# Charge and Grease on One Surface: Designing a Minibinder against a GntR-Family Regulator

The target is a GntR family transcriptional regulator from *Leifsonia aquatica*, a member of a large family of bacterial DNA-binding proteins. Its chosen site poses a mixed chemical problem. Acidic side chains surround an exposed tryptophan and a loop with open backbone groups, while a second region sets arginines beside greasy and aromatic residues. A binder must therefore satisfy charge, hydrogen bonding and hydrophobic contact within one small footprint. Everything below, structures and outcomes alike, is computational prediction, and nothing has been measured in a laboratory.

Target sequence: MPVPPHPERATPKPALLKDVVRDQLRDAIMDGVLQPGEVLRDAELTAWLDVSRSPLRSALDDLAREGLIELAPSRYTRVAVPREDQIVPAMHALGILRSGAIWFGLPRLDSATRARLQEMCTAFAIALRARDDDGMRRYFFPIFDRVIEHVENELYRGHLVSSVATIRFRTRVAAVSSLIGADGMDRVADAADALGEAIAAGDVAAAREATETLHLGWIAE

Starting binder, a minibinder of 88 residues: MSEEEIKELLGLLERSARVLSDLIHEYGIDIKGSGDPEAEKRLKKMNELYAKFVKETYEKIKKGEITRAEILFLYQKVKEEIERLYNA

Computed backbone of the complex, before any changes:
Amino acid sequence: MPVPPHPERATPKPALLKDVVRDQLRDAIMDGVLQPGEVLRDAELTAWLDVSRSPLRSALDDLAREGLIELAPSRYTRVAVPREDQIVPAMHALGILRSGAIWFGLPRLDSATRARLQEMCTAFAIALRARDDDGMRRYFFPIFDRVIEHVENELYRGHLVSSVATIRFRTRVAAVSSLIGADGMDRVADAADALGEAIAAGDVAAAREATETLHLGWIAE
Amino acid sequence: MSEEEIKELLGLLERSARVLSDLIHEYGIDIKGSGDPEAEKRLKKMNELYAKFVKETYEKIKKGEITRAEILFLYQKVKEEIERLYNA
Repeated sequence: MPVPPHPERATPKPALLKDVVRDQLRDAIMDGVLQPGEVLRDAELTAWLDVSRSPLRSALDDLAREGLIELAPSRYTRVAVPREDQIVPAMHALGILRSGAIWFGLPRLDSATRARLQEMCTAFAIALRARDDDGMRRYFFPIFDRVIEHVENELYRGHLVSSVATIRFRTRVAAVSSLIGADGMDRVADAADALGEAIAAGDVAAAREATETLHLGWIAE
Repeated sequence: MSEEEIKELLGLLERSARVLSDLIHEYGIDIKGSGDPEAEKRLKKMNELYAKFVKETYEKIKKGEITRAEILFLYQKVKEEIERLYNA
């Protein structure tokens, strides 16, 4: 008898074409396939996404309102360029939001998931100590995205998802490792290891403390 | 195709390949933890799709036979198939 592979959440309602296109573009921007400042040409986008200009224009307008796209009428459409001086404040805000995600989500994780997240926290700590921005990107967001999937307080999750996406963009597009000294990096890396241990143990209070230290340890020099 | 255009397309390929590799790595952790032989076959297929995408796209870029839009389109289709294999 087959077992459904992913029965955890209700299937989203069918999306409007513009919403599908918007989500595909957002993913490409957030994943770094499309880089900050990159010019996006309508002909290339319609060919890539296999859509007409109407749903594309609607999607671009949505992304511009989200701060991910910059529209200059008759001049260009391009991926936004986040301000470097907002990275540390964005990390601090993200940490507070994710501390709440731990409060609601960690008790919902099974032990196998907690063990996998601990492995990711260990790998993240290694990337931090090596000042490996690509490794940091590989592990940092997926750890918390997995926790967020189990936040059942829908009002809080809605704010989390909305805010995290915007903040995530600001934190992915710079070499954030260059913004923090060696002592700060060790503190952040130690907090990543402590987070993994707390998650594995199901210790909500310890995991929240480590989450906050991990994010608030990014201080401007 | 100019040297600058080739460099831009190779950069796009590199970034696209990194996203797919990270995705397959993340899925591989879950699949190997499950011990399911059928899921491991699907993981092998994901890696084959990835390798084919990188190799064929790289060769087309060097020959000047592919556009930025076509690379993005292929990337999107490969990503969707990898996701389908994971959720199968």

Two binder helices make the modelled contacts. Helix 3 faces the target's Trp48 and Leu34, with Arg68 and Lys79 paired to target acids. Helix 1 reaches the target loop through Arg15, then runs towards target Arg116, Arg138 and Arg146, which its own acids Asp22, Glu26 and Asp30 can meet.

## The Gly32 to Gln35 loop and the charged rim

The first round puts phenylalanine in place of Arg15 and threonine in place of Asp30, and the result is a much poorer predicted binder. In the starting design, Arg15 hydrogen-bonds to the backbone of target Gly32 and Val33 and to Gln35, while Asp30 forms a salt bridge with target Arg146. With both swaps, the model no longer settles on a trustworthy pose. Neither new side chain can replace the lost charge, which may matter, but the round cannot divide the blame. The starting design stays the best design so far.

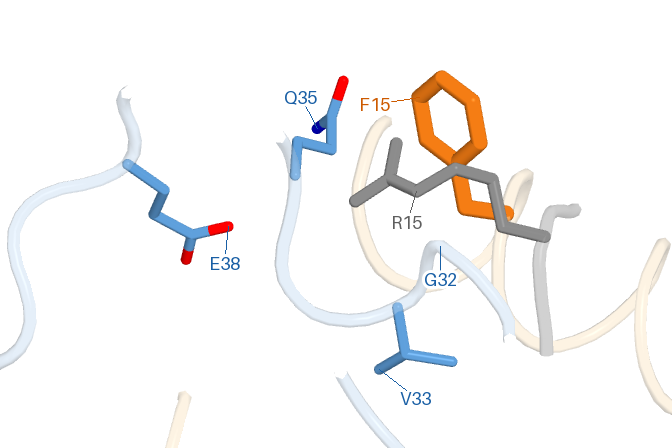
Phenylalanine in place of binder Arg15, with the old side chain gray, the new one orange, and target Gly32, Val33, Gln35 and Glu38 blue. Throughout, dashed lines are the polar contacts of just the one model drawn; a bond that most other predictions lack is treated as absent in the text.

The next round combines methionine in place of His25 with serine in place of Lys79, and it is inferior by the score. His25 had lain against target Arg138 and hydrogen-bonded to Tyr139; Lys79 had formed a salt bridge with Asp31. Neither replacement holds a lasting contact, and the whole pose moves. Serine is short and uncharged, so it probably cannot answer the target's acid as lysine does, though the methionine may contribute too. Both swaps are dropped.

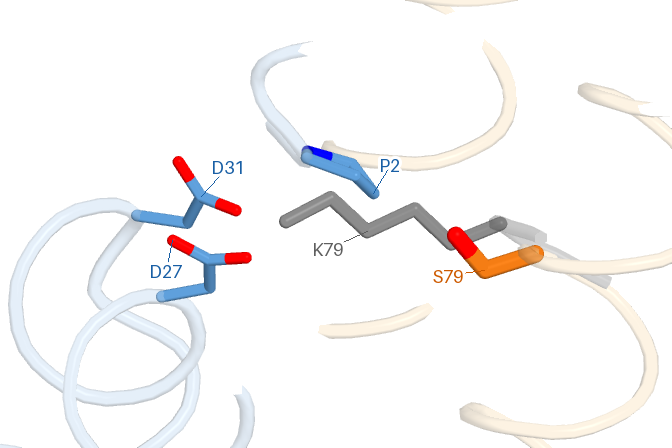
Serine in place of binder Lys79, near target Pro2, Asp27 and Asp31.

Tyrosine in place of Arg15 now comes with alanine in place of Ile29, and the modelled interface deteriorates badly. Ile29 had rested against target Arg116, and Arg15 had held the loop. The predicted pose again becomes unreliable. Tyrosine keeps a polar group but lacks arginine's positive charge and reach, a plausible weakness here; the shortened side chain at position 29 is a second suspect. The best design so far is unchanged.

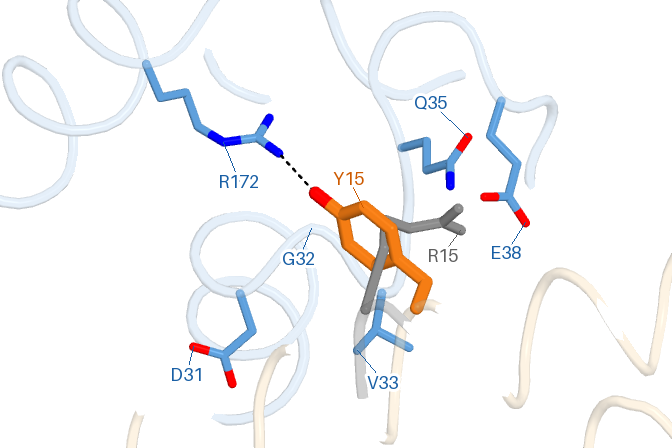
Tyrosine in place of binder Arg15, beside target Asp31, Gly32, Val33, Gln35, Glu38 and Arg172.

## The binder's C-terminal end and the loop again

Isoleucine in place of Asn87 leaves the predicted binding essentially level. The residue sits near the end of helix 3 and makes no lasting contact with the target before or after, so its chemistry probably has little to act on. The swap is not kept.

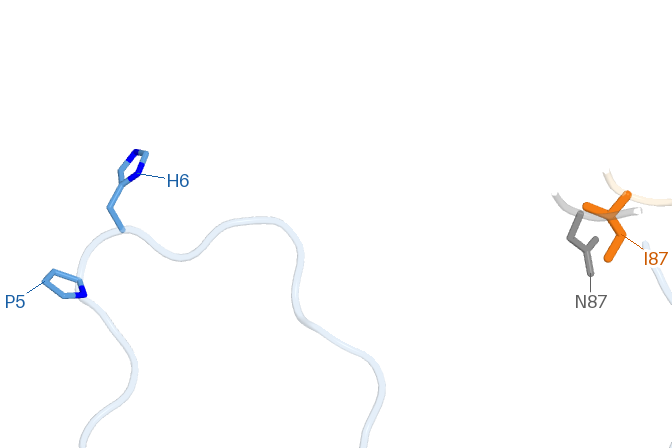
Isoleucine in place of binder Asn87, with target Pro5 and His6 drawn.

Position 15 returns with tryptophan in place of Arg15, joined by glutamine in place of Glu26, and this pair is far inferior by the score. Arg15's hydrogen bonds to the loop are at stake again, as is Glu26's salt bridge with target Arg146. No dependable pose emerges. A bulky aromatic ring is a poor stand-in for a charged, hydrogen-bonding side chain, which may explain part of the loss, but the glutamine also removes a charge. Neither swap goes forward.

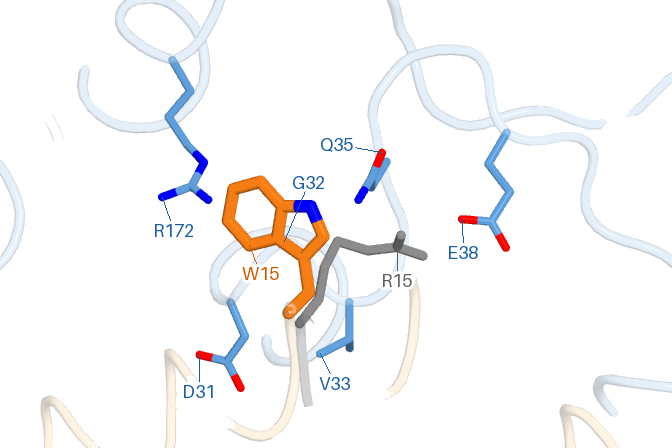
Tryptophan in place of binder Arg15, beside target Asp31, Gly32, Val33, Gln35, Glu38 and Arg172.

Methionine in place of Ala88, the binder's last residue, makes no real difference to the computed result. Neither side chain keeps any steady contact with the target, so extra greasy surface here presumably finds no partner. The alanine stays.

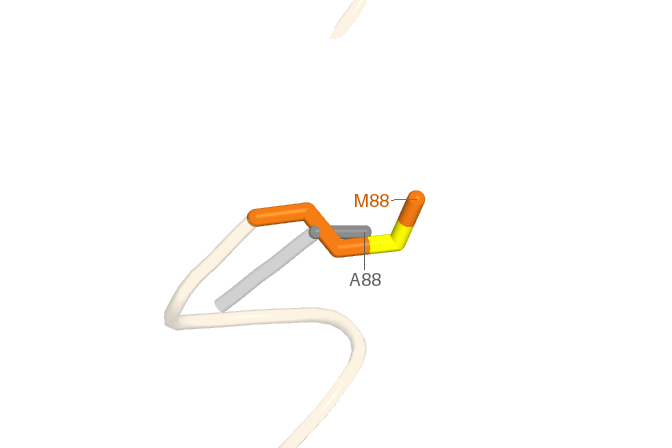
Methionine in place of binder Ala88, with no target residue close enough to be drawn.

## The Trp48 face and the Pro142 patch

Asparagine in place of Leu72 and arginine in place of Gln76 together give a far poorer predicted binder. Leu72 lies against target Leu34 and Trp48, and its backbone hydrogen-bonds to Trp48; Gln76 touches target Gln24. The model loses confidence in the pose altogether. A polar asparagine suits a greasy contact badly, a likely contributor, though the arginine was changed in the same round. The best design so far remains the starting one.

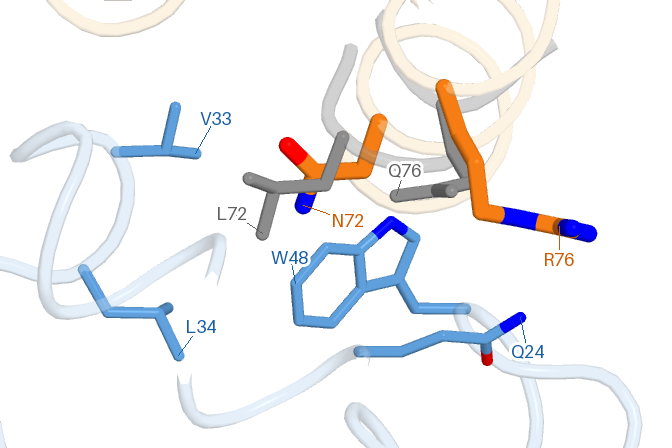
Asparagine in place of binder Leu72 and arginine in place of Gln76, near target Gln24, Val33, Leu34 and Trp48.

Alanine in place of Val19 and methionine in place of Gln76 make a better predicted binder. Both swaps are carried forward as the new best design. Ala19 still touches target Asp31, and Met76 still rests against Gln24, so the local contacts hardly change. Elsewhere, Lys79 gains a salt bridge with target Asp27. That extra charge pairing may help, but the round does not show which swap brings it about.

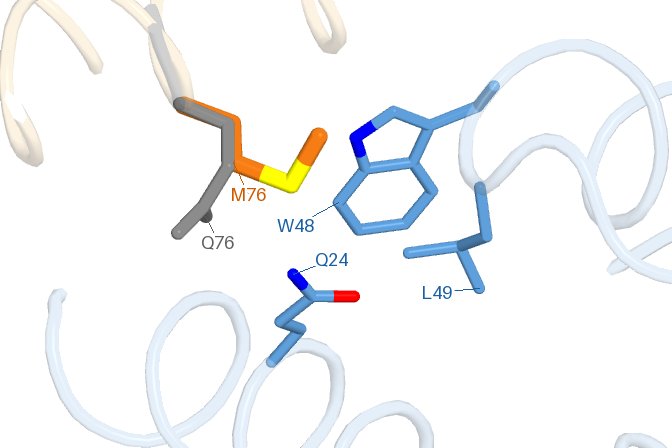
Methionine in place of binder Gln76, near target Gln24, Trp48 and Leu49.

Isoleucine in place of Glu26 comes next, alone, and the modelled interface improves again. Glu26 had touched target Pro142 and formed a salt bridge with Arg146. Ile26 gives up that charge pair and settles against Met120, Tyr139 and Pro142, a largely greasy patch that plausibly favors a greasy side chain. Around it, Asp30 gains a salt bridge with target Arg116, Arg18 comes to lie against Asp134, and Asp22 against Arg138. This swap joins the other two in the best design so far.

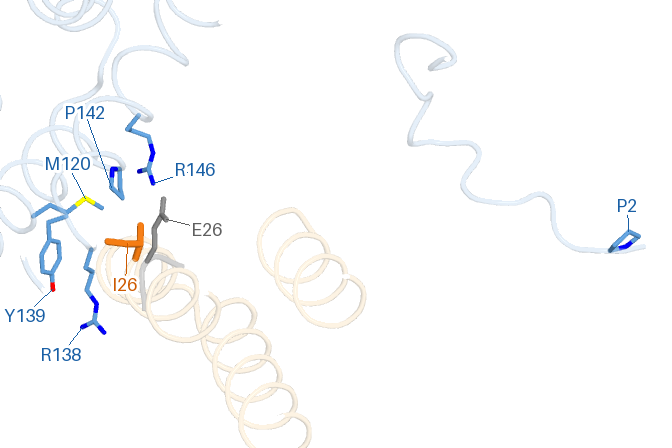
Isoleucine in place of binder Glu26, near target Pro2, Met120, Arg138, Tyr139, Pro142 and Arg146.

## The acidic stretch and Trp48

Arginine in place of Tyr75 neither helps nor hurts by the score. Tyr75 hydrogen-bonds to target Asp31 and lies against Val33; Arg75 instead forms salt bridges with Asp27 and Asp31 while touching Ala28 and Val33. Glu80 also picks up a hydrogen bond to Gln24. Lys79 already serves the same two acids, so a second positive charge may add little. Tyrosine is retained.

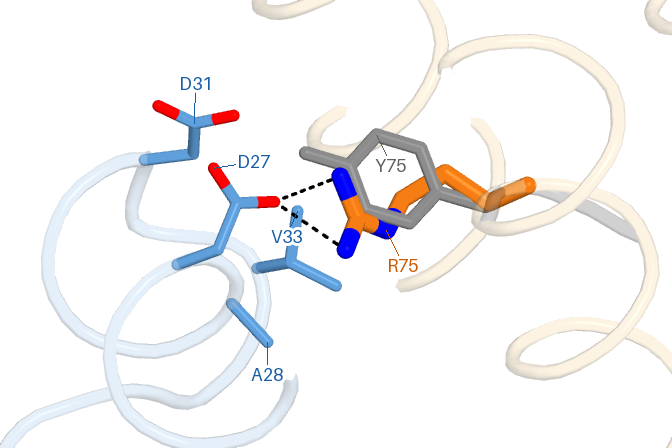
Arginine in place of binder Tyr75, near target Asp27, Ala28, Asp31 and Val33.

Methionine in place of Phe73 is another even result in the prediction. Both side chains rest against target Trp48, and both are large and nonpolar, which probably accounts for the tie. Phenylalanine stays in the best design so far.

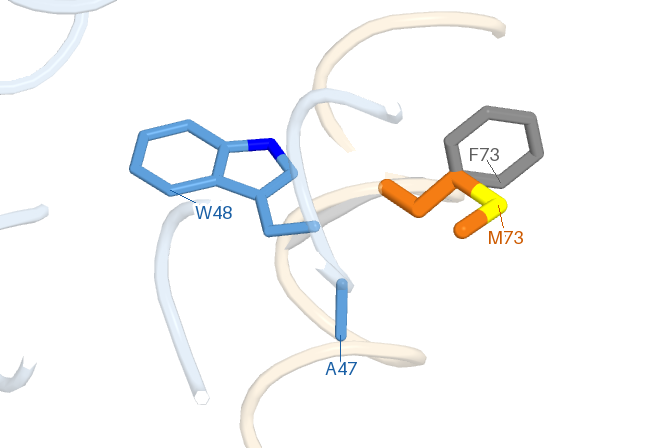
Methionine in place of binder Phe73, near target Ala47 and Trp48.

Leucine in place of Arg18 and glutamine in place of Leu72 are predicted to bind far more poorly. Arg18 had a salt bridge with target Asp134, and Leu18 hardly reaches that residue. Gln72 keeps its backbone hydrogen bond and its touch on Trp48 but loses Leu34, while Arg15 loses its bond to the Val33 backbone. The lost charge pairing and the polar group against a greasy surface are both reasonable suspects, and this pair cannot separate them. Both swaps are discarded.

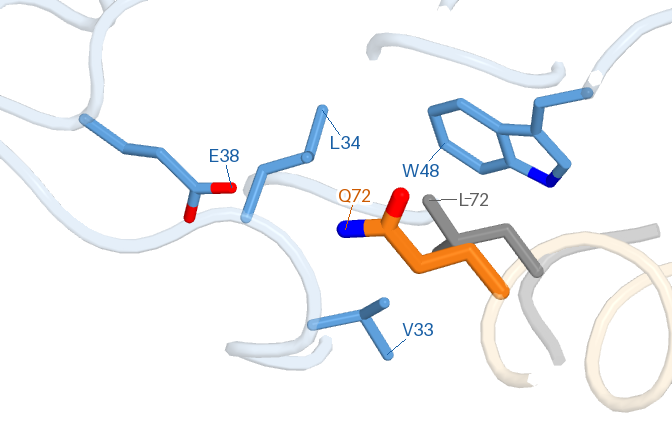
Glutamine in place of binder Leu72, near target Val33, Leu34, Glu38 and Trp48.

Aspartate in place of Ile26 and glutamate in place of Leu72 also send the computed ranking down steeply. Each puts an acid where a greasy side chain had been: Ile26 against Met120, Tyr139 and Pro142, Leu72 against Leu34 and Trp48. The model offers no reliable pose. Burying charge against such surfaces is usually costly, a likely reason here, with the shares of the two unknown. The best design so far stands.

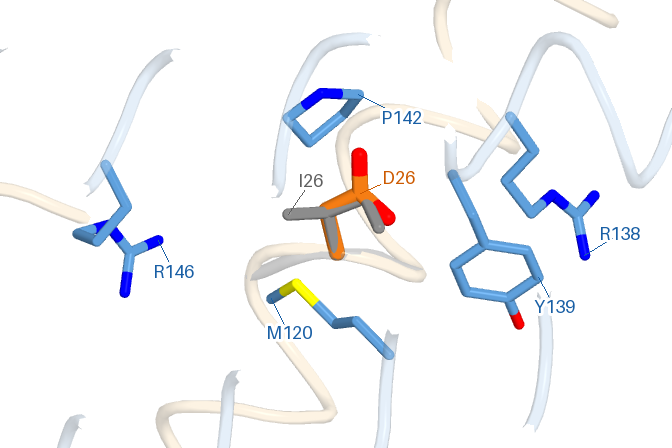
Aspartate in place of binder Ile26, laid onto the earlier design's pose, near target Met120, Arg138, Tyr139, Pro142 and Arg146.

## The Glu119 side, and both helices revisited

Methionine in place of Ile29 and histidine in place of Tyr86 leave the predicted binder on a par with its parent. Met29 still rests against target Glu119 and Met120, though it leaves Arg116. Tyr86 had only a marginal touch on Arg146, which His86 loses, and Arg18 no longer lies against Asp134. Isoleucine and methionine are similarly greasy, which fits the small effect. Neither swap is adopted.

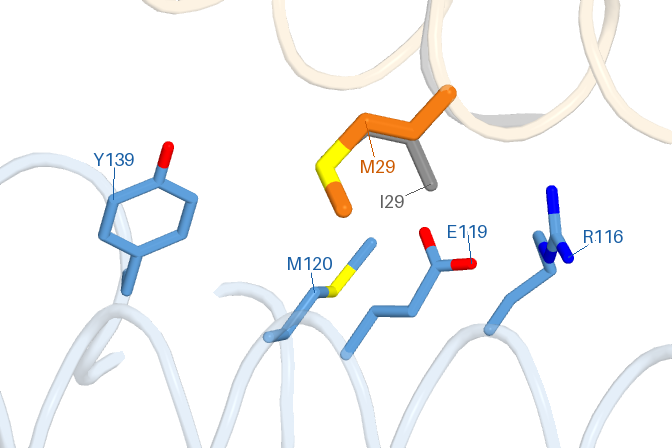
Methionine in place of binder Ile29, near target Arg116, Glu119, Met120 and Tyr139.

Glutamate in place of Ala19 and isoleucine in place of Leu72 yield a much poorer predicted binder. Glu19 sits close to target Asp31, where like charges should repel. Ile72 still meets Trp48 but loses both Leu34 and the backbone hydrogen bond. Lys79 drops its salt bridge with Asp27, and Met76 its contact with Gln24, despite new contacts from Leu12, Arg15 and Arg68 around the loop. The damage cannot be assigned to one swap, and both are rejected.

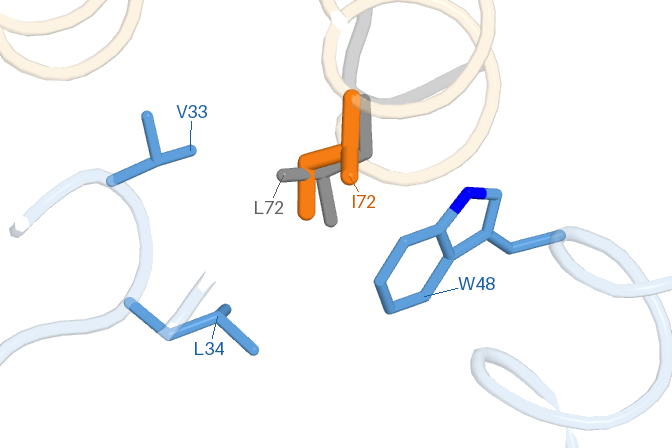
Isoleucine in place of binder Leu72, near target Val33, Leu34 and Trp48.

Lysine in place of Ile6 and tyrosine in place of Phe73 produce no meaningful change by the score. Position 6 has no steady target contact with either residue. Tyr73 keeps an aromatic ring against Trp48, which probably preserves what phenylalanine offered, and Glu80 gains a hydrogen bond to Gln24. The best design so far keeps its original residues.

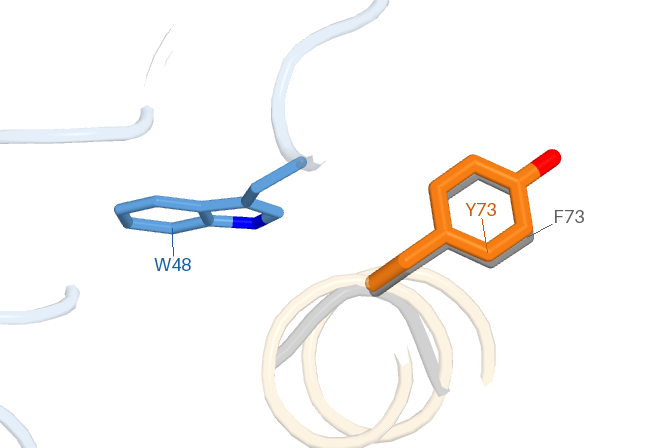
Tyrosine in place of binder Phe73, near target Trp48.

Aspartate in place of Ser21 and arginine in place of Lys79 likewise end level in the prediction. Asp21 forms a salt bridge with target Arg138, which Ser21 had only grazed, and Arg79 preserves the salt bridges with Asp27 and Asp31. Asp22 already pairs with Arg138, so the added acid may be redundant. Neither swap is taken up.

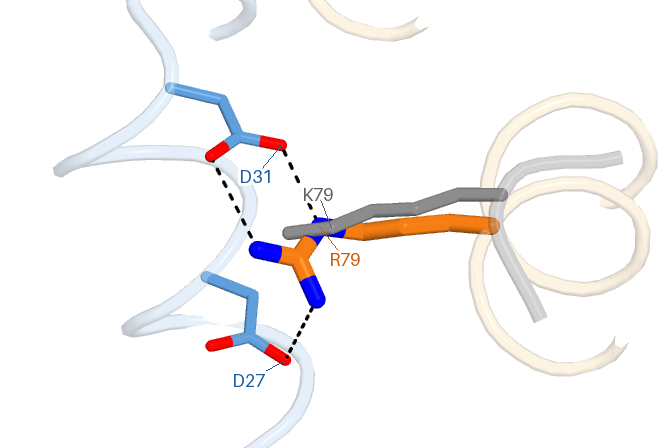
Arginine in place of binder Lys79, near target Asp27 and Asp31.

Phenylalanine in place of Leu72 and valine in place of Phe73 make a poorer predicted binder. Phe72 touches Ala28, Leu34 and Trp48, and Val73 still meets Trp48, so greasy contact survives. The backbone hydrogen bond from position 72 to Trp48 does not, and its loss may count, but the contacts alone do not settle the matter. Both swaps are set aside.

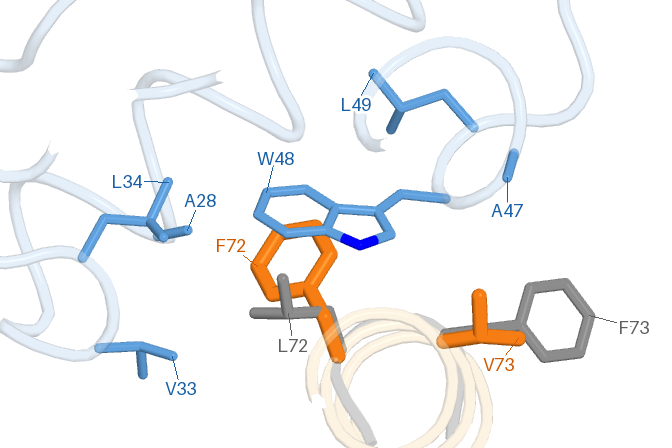
Phenylalanine in place of binder Leu72 and valine in place of Phe73, near target Ala28, Val33, Leu34, Ala47, Trp48 and Leu49.

The overall best is therefore the starting design with Ala19, Met76 and Ile26. It is predicted to be far superior to the start, with a confident modelled interface.

Final binder sequence: MSEEEIKELLGLLERSARALSDLIHIYGIDIKGSGDPEAEKRLKKMNELYAKFVKETYEKIKKGEITRAEILFLYMKVKEEIERLYNA

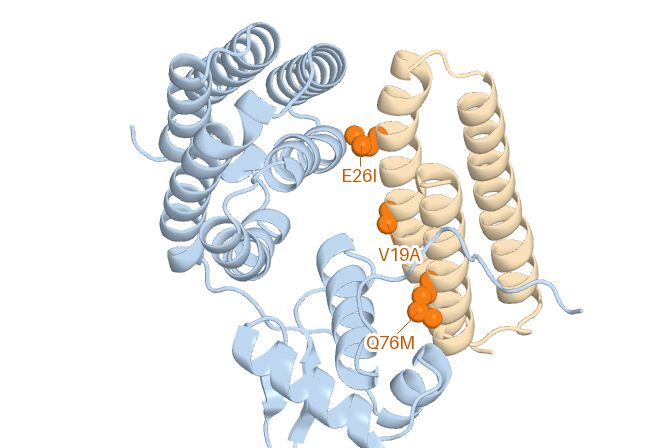
The whole final complex, with the target pale blue, the binder pale orange, and the side chains that differ from the start as orange spheres.

## What this target wants from a binder

The predictions favor a greasy contact at each end of the site, held in place by matched charges. On helix 3, position 72 appears to want leucine against target Leu34 and Trp48: asparagine, glutamine, glutamate, isoleucine and phenylalanine all accompany losses, though always beside another swap. Position 73 is more tolerant, taking phenylalanine, methionine or tyrosine against Trp48. On helix 1, isoleucine at 26 suits the patch of Met120, Tyr139 and Pro142, the clearest lesson because that swap was tested alone. Position 29 accepts isoleucine or methionine.

Near target Asp27 and Asp31, a positive side chain at 79 is favored, lysine or arginine alike, and position 75 takes tyrosine or arginine. Small alanine at 19 and methionine at 76 belong to a favorable pair whose credit remains shared. Arg15 looks important for the loop, since three aromatic replacements all coincide with large predicted losses, each with a partner swap. Arg18 opposite Asp134, and Asp22 and Asp30 opposite the target's arginines, make sensible charge pairs, but their individual worth is not isolated.

What to avoid, on this evidence, is polar or acidic chemistry against the greasy patches, and probably acid beside Asp31. Changes at positions 6, 87 and 88, away from steady contact, offer little predicted return.